# Nanobody mutations against a Micromonosporaceae nucleoid-associated protein

The target was a nucleoid-associated protein from Micromonosporaceae.

Target sequence: MSEPQQPTVEDLVAAGKAFEQQMRTAQAQLGNALVTGRSADGTVVVLASGLGQVKAVQVNPVVFDNRDAAALQDAIMQSIRAAGANAAALAREKMGPIEINLH

Starting nanobody, numbered sequentially: QVQLQESGGGLVQPGGSLRLSCAASGDTFSIYFMGWYRQAPGHQRELVAVKEDKTLTFYTESVKGRFTISRDNARKMVYLQMNSLKPEDTAVYYCNAYFSSGGTVAILEPPYWGQGTQVTVSS

Co-folded model of the target and the binder:
């Protein structure tokens, strides 16, 4: 039946600093992570960081066989959206439930 | 846990070539990207090149056309062929591997276990 004592002002300040450091660490980890986003037809791939910074785009030359600019535009948008979604999912994994323990 | 071991560094004159090798061992089945970073004295470590298993390849702008990354998935090896070397390429080169997670293709820069391999370009 062990319960923490009521927190002091110093305890709350320390918890806030620990939370801030946790956020900085998560952002650094996300910045160093890599995710991909692929179009549904696989012709366009975007490489991005875990923070969503685009690093590279690769386009399969086969997209030019049909001279279909609209299809290429759709593939580009799909790949960017997929990379953003994967970066967001990674961020949720790294920033999941935050527990603050006052001791 | 994965261990990465670099080799192939050395001293070379400007315009010369080197080929770096990196062997991965341990629990390697979830490795998705392999790549190379470098760090010169007084600078932050920078990504040089990264390669997905099959198609996606990224190079930093300063090495495009001079460096080529390749992988041998059967041997869990990644290579960096460095041609037309310049003094600005002088650095310790580190091998990295990025792992897939259950929900994401790659999550984090992998833990670094090797010591790097020194490349020095000097006349």
């Amino acid at each position: 039946m062990s319960e923490p004592q009521q927190p002091t002002v110093e305890d709350l300040v320390a918890a806030g600093k620990a939370f801030e450091q946790q956020m900085r660490t998560a952002q650094a980890q996300l910045g160093n992570a890599l995710v991909t986003g692929r179009s549904a037809d696989g012709t366009v791939v975007v490489l991005a960081s875990g923070l969503g910074q685009v690093k590279a785009v690769q386009v399969n030359p086969v997209v030019f066989d049909n001279r279909d600019a609209a299809a290429l535009q759709d593939a580009i948008m799909q790949s960017i959206r997929a990379a953003g979604a994967n970066a967001a999912a990674l961020a949720r994994e790294k920033m999941g439930p935050i527990e603050i323990n006052l001791h | 846990q994965v261990q990465l071991q670099e080799s192939g560094g050395g001293l070379v004159q400007p315009g010369g070539s080197l080929r770096l090798s990196c062997a991965a061992s341990g629990d390697t089945f979830s490795i998705y990207f392999m790549g190379w970073y470098r760090q010169a004295p007084g600078h932050q470590r920078e990504l040089v090149a990264v390669k997905e298993d099959k198609t996606l390849t990224f190079y930093t702008e300063s090495v495009k056309g001079r460096f080529t990354i390749s992988r041998d998935n059967a041997r869990k090896m990644v290579y960096l062929q460095m041609n037309s070397l310049k003094p600005e390429d002088t650095a310790v080169y580190y091998c990295n591997a990025y792992f897939s997670s259950g929900g994401t293709v790659a999550i984090l820069e992998p833990p670094y276990w090797g010591q790097g391999t020194q490349v020095t370009v000097s006349s």

All structures and binding effects described here were computed, not measured.

## Round 1: S101→N

S101, in the binder's CDR3, had no lasting contact with the target. Mutating it to asparagine was predicted to leave binding essentially unchanged. N101 found no partner either, which probably explains the indifference, and the starting design remained the parent sequence.

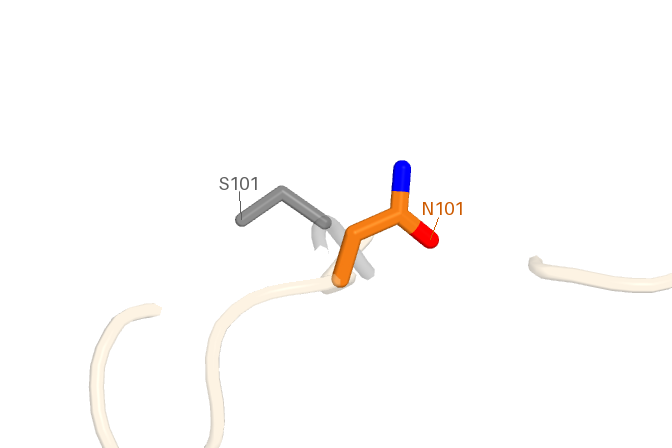
S101→N, with no target residue near enough to draw; close-ups show old side chains in gray, new ones in orange and target residues in blue. Throughout, dashed lines are the polar contacts of just the one model drawn; the text goes by what most predictions agree on, which may be fewer bonds.

## Round 2: T55→D/A106→Y

T55 in CDR2 made a backbone hydrogen bond to target Q58, while A106 in CDR3 grazed target L34 and V35. The pair was predicted to strengthen binding and entered the parent sequence.

In a shifted pose, Y106 lay against target L34 and T36 and paired its backbone with that of L34. D55 only brushed target Q58, whose hydrogen bond passed to binder T57. Better coverage of the target strand by a large ring may have helped, though neither mutation was tested alone.

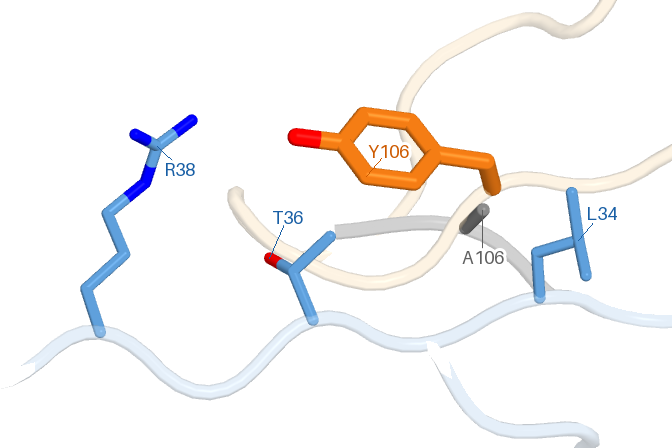
A106→Y with target L34, T36 and R38.

## Round 3: V105→P/I107→S/L108→F

In CDR3, V105 rested on target V35 and L90, while I107 and L108 skimmed target A33 and N32, respectively. Together the mutations were predicted to strengthen binding, and all were carried forward.

F108 settled against target L34 and took over its backbone pairing, while Y106 replaced binder T104 opposite target T36. T104 now met target A89, L90 and E93, S107 touched target L90, and P105 grazed target N86. The loop had slid by two residues along the strand, plausibly into a better fit.

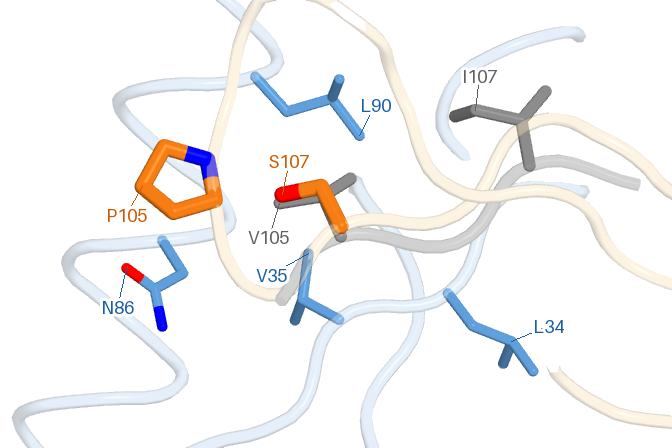
I107→S and V105→P with target L34, V35, N86 and L90.

## Round 4: L56→M/F58→Q/T104→A

In CDR2, L56 touched target V45, and F58 covered target V45, L47, A56, V57 and Q58. T104 lay on target A89 and L90 and hydrogen-bonded to E93. The combination was predicted to weaken binding greatly and was dropped. No reliable pose emerged, but replacing a ring with a polar amide on a largely hydrophobic patch was a likely contributor.

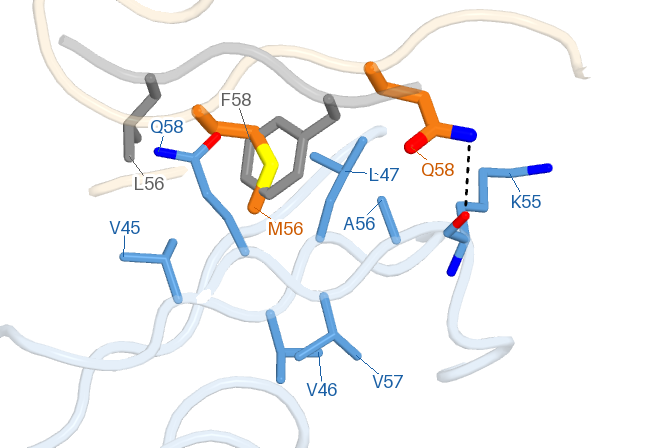
F58→Q and L56→M with target V45, L47, A56 and Q58.

## Round 5: T104→D/F108→L

T104 hydrogen-bonded to target E93, and F108 held target L34 through packing and backbone pairing. These mutations were predicted to weaken binding sharply, so the parent sequence stood. The variant could not be placed with confidence. Aspartate may have repelled target E93, or leucine may have filled the ring's space poorly.

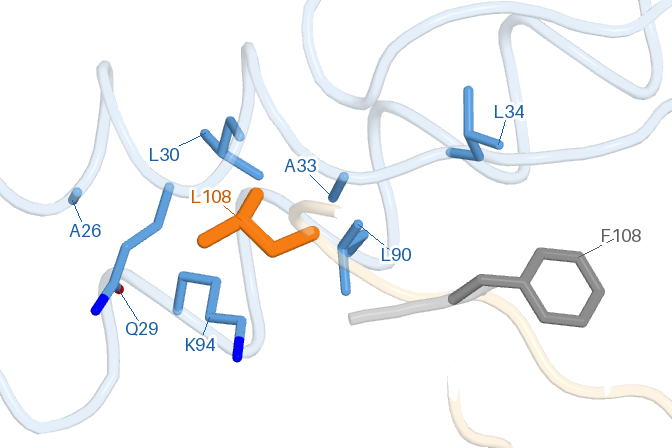
F108→L, laid onto the parent's pose, with target A33, L34, L90 and K94.

## Round 6: T57→S/Y59→M/F108→I

T57 made the backbone hydrogen bond to target Q58, Y59 brushed target A56, and F108 paired with target L34. The set was predicted to weaken binding severely and was discarded.

The pose moved and I108 lost steady contact, although S57 kept its bond. The loss at position 108 was the likeliest cause, perhaps because a β-branched side chain could not stand in for a flat ring.

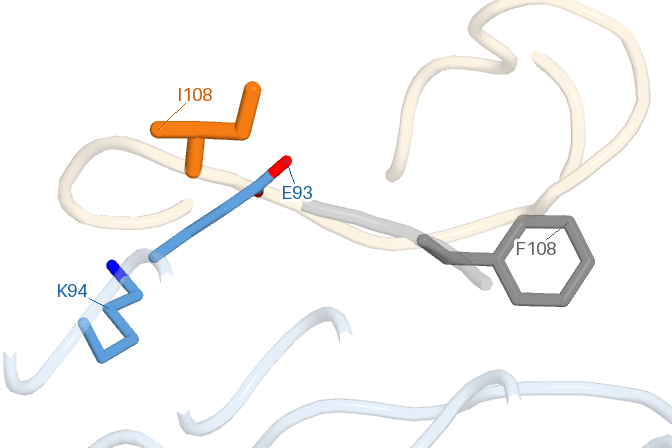
F108→I with target E93 and K94.

## Round 7: P105→A/F108→P/P111→L

P105 and P111 lightly touched target N86 and N32, respectively, flanking the contact of F108 with target L34. The mutations were predicted to weaken binding greatly and were not kept.

A105 and P108 made only glancing contacts, L111 made no steady one, and T104 lost its hold on the target helix. Proline lacks a backbone NH and suits strands poorly, so P108 may have broken the pairing.

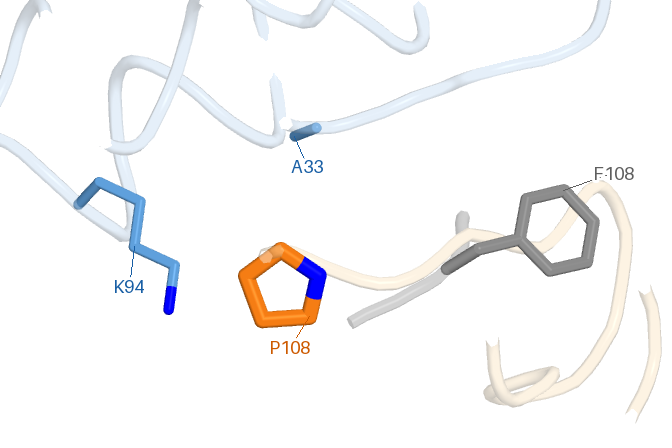
F108→P with target A33 and K94.

## Round 8: F58→M/Y106→D/P110→E

F58 covered the patch around target V45 and L47, Y106 paired with target T36 and leaned on N86, and P110 rested on target Q29, N32 and A33. This variant was predicted to weaken binding and was set aside.

M58 reached the same residues as the ring had. D106 kept the backbone bond but lost target N86, and E110 merely grazed target K94. Reduced CDR3 packing was a plausible cause.

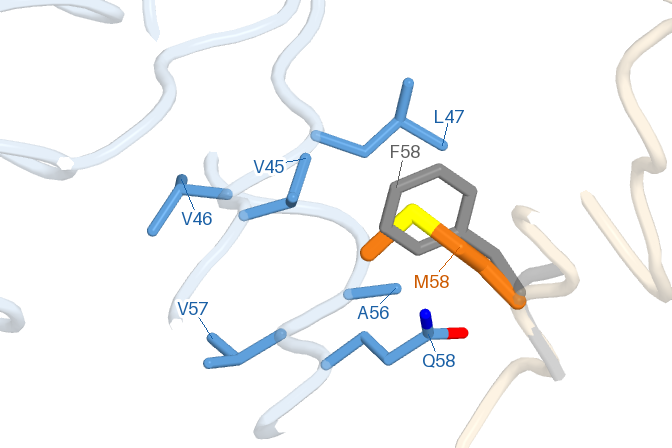
F58→M with target V45, L47, A56, V57 and Q58.

## Round 9: F33→R/E109→H

F33 in CDR1 sat against target T36 and L47, and E109 in CDR3 formed a salt bridge with target K94. Replacing both was predicted to weaken binding drastically, leaving the parent sequence in place. There was no trustworthy pose, but a charge beside target L47 and the removal of the lysine's acidic partner could each have been costly.

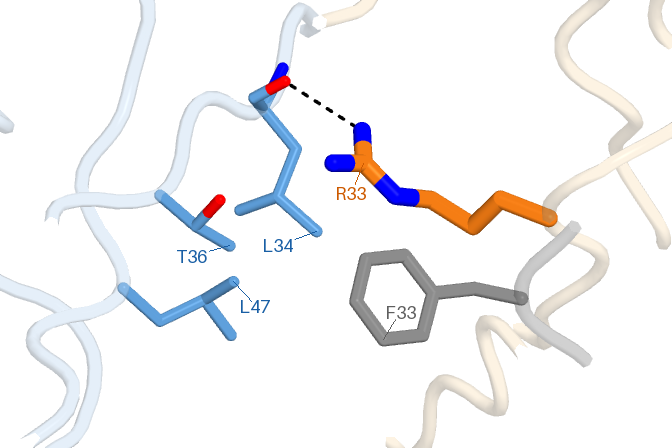
F33→R with target L34, T36 and L47.

## Round 10: F58→H

F58 spanned two target strands, one carrying V45 and L47 and the other A56 to Q58. Histidine here was predicted to weaken binding greatly and was rejected. This mutation alone left the complex without a dependable pose, suggesting that the patch needed a hydrophobic partner and that a smaller, polar ring would not serve.

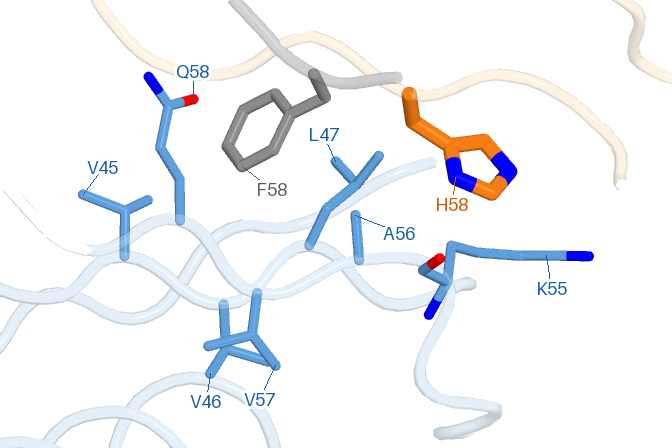
F58→H with target V45, L47, A56, V57 and Q58.

## Round 11: F58→Y/S107→I

F58 occupied that same patch, and S107 touched target L90. The pair was predicted to weaken binding and went no further.

Y58 lay against target K55 instead, and binder T57 lost its bond to target Q58, while I107 contacted target N86 and L90. The added hydroxyl may have pushed the ring off its hydrophobic seat, though I107 could also have contributed.

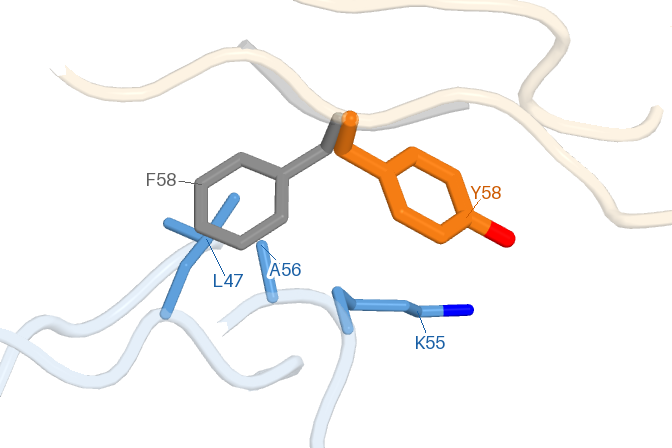
F58→Y with target L47, K55 and A56.

## Round 12: L56→M/S107→N

L56 touched target V45, and S107 touched target L90. These mutations were predicted to weaken binding sharply and were dropped.

The binder shifted, with M56 reaching target V45 and Q58, N107 moving to target A33, and T104 losing its helix contacts. Binder framework residues Y37 and L47 gained contacts, which apparently could not compensate for a displaced CDR3.

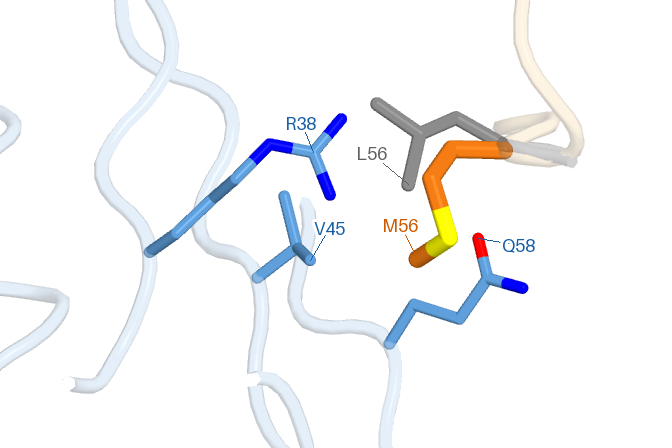
L56→M with target R38, V45 and Q58.

## Round 13: Y32→Q/D55→Y/F108→Q

Y32 grazed target R38, D55 grazed target Q58, and F108 paired with target L34. The combination was predicted to weaken binding severely, and the parent sequence was retained.

In an altered pose, Y55 lay on target Q58 and N60 and made a backbone hydrogen bond to the former. Neither new glutamine held a contact, and the loss at position 108 probably outweighed anything Y55 added.

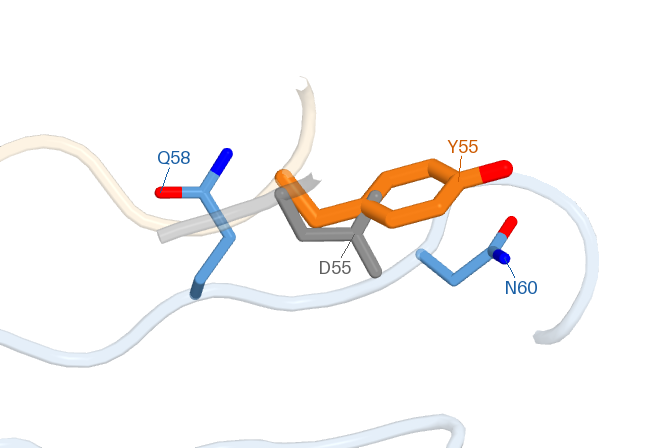
D55→Y with target Q58 and N60.

## Round 14: L56→T/T104→Q

L56 contacted target V45, while T104 met target A89, L90 and E93. The pair was predicted to weaken binding and was not adopted.

T56 hydrogen-bonded to target R38 and touched V45 and Q58, whereas Q104 had no steady partner. As the pose moved, binder T57 and Y106 lost their backbone bonds to the target, which may have cost more than the new bond supplied.

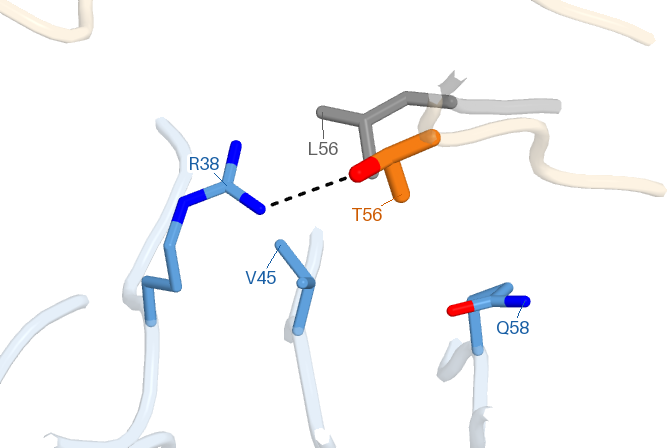
L56→T with target R38, V45 and Q58.

## Round 15: T104→S

T104 sat on the target helix at A89 and L90, hydrogen-bonded to E93. Serine, one methyl group smaller, was predicted to strengthen binding and joined the parent sequence.

S104 made no lasting contact, and S107 lost its packing against target L90. The contacts did not explain the gain, but they suggested that the helix contacts of T104 had been dispensable.

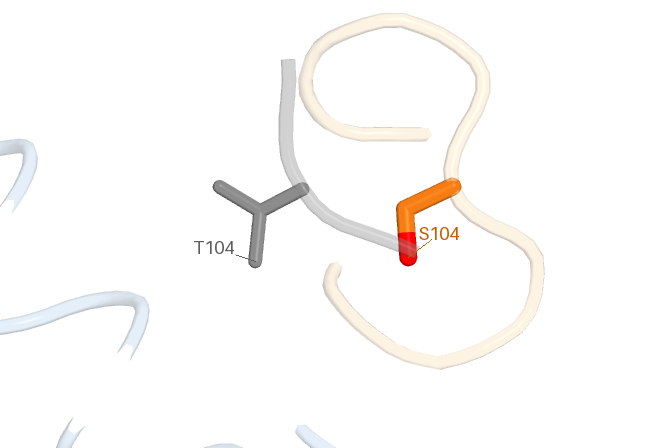
T104→S, with no target residue near enough to draw.

## Round 16: Y32→G/S107→E

Y32 now had no steady contact, and S107 skimmed target L34, V35, N86 and L90. The mutations were predicted to weaken binding greatly and were discarded.

E107 lay against target L90, close to the like charge of E93, making repulsion a likely cause. G32 found no partner, though glycine could also have loosened CDR1.

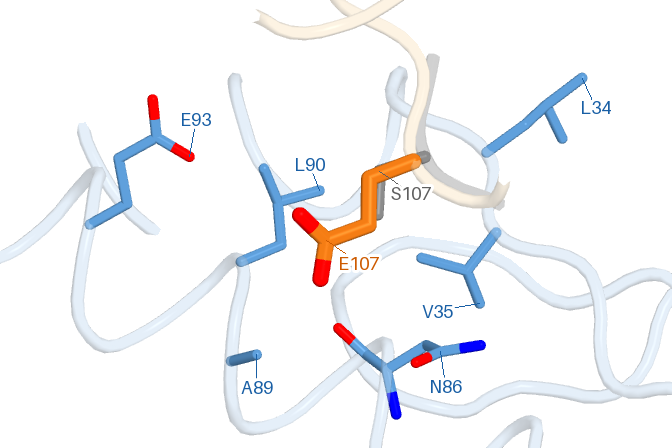
S107→E with target L34, V35, N86, L90 and E93.

## T55→D/T104→S/V105→P/A106→Y/I107→S/L108→F

The best design combined the mutations of rounds 2, 3 and 15. It was predicted to bind far more strongly than the starting nanobody, with moderate confidence in the modelled interface.

Final sequence: QVQLQESGGGLVQPGGSLRLSCAASGDTFSIYFMGWYRQAPGHQRELVAVKEDKDLTFYTESVKGRFTISRDNARKMVYLQMNSLKPEDTAVYYCNAYFSSGGSPYSFEPPYWGQGTQVTVSS

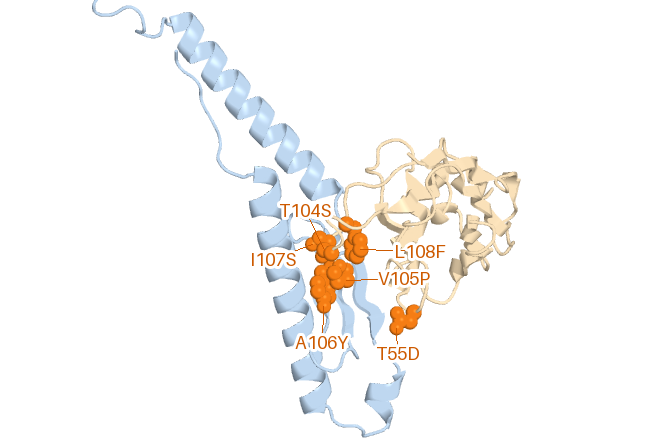
The final complex, with the target pale blue, the binder pale orange and side chains that differ from the start as orange spheres.

## What the predictions favored

The predictions favored a CDR3 running along the target's L34 to T36 strand, with aromatic Y106 and F108 supplying both backbone pairing and packing. Every variant that replaced F108 fared far worse, although each carried other mutations. Binder F33 and Y98 also covered this strand, acidic E109 met target K94, and P110 and P111 lay around target N32.

In CDR2, the favored arrangement put hydrophobic F58 across the target's V45, L47 and A56 patch, supported by binder L56 and the backbone bond from T57 to target Q58. Small serines did best at binder positions 104 and 107.

The predictions argued most directly against a polar side chain at binder position 58, and more tentatively against acids near target E93 or giving up backbone bonds for peripheral contacts. A salt bridge from binder E52 to target R38 returned in several poorer variants, so an added contact alone was no sign of progress.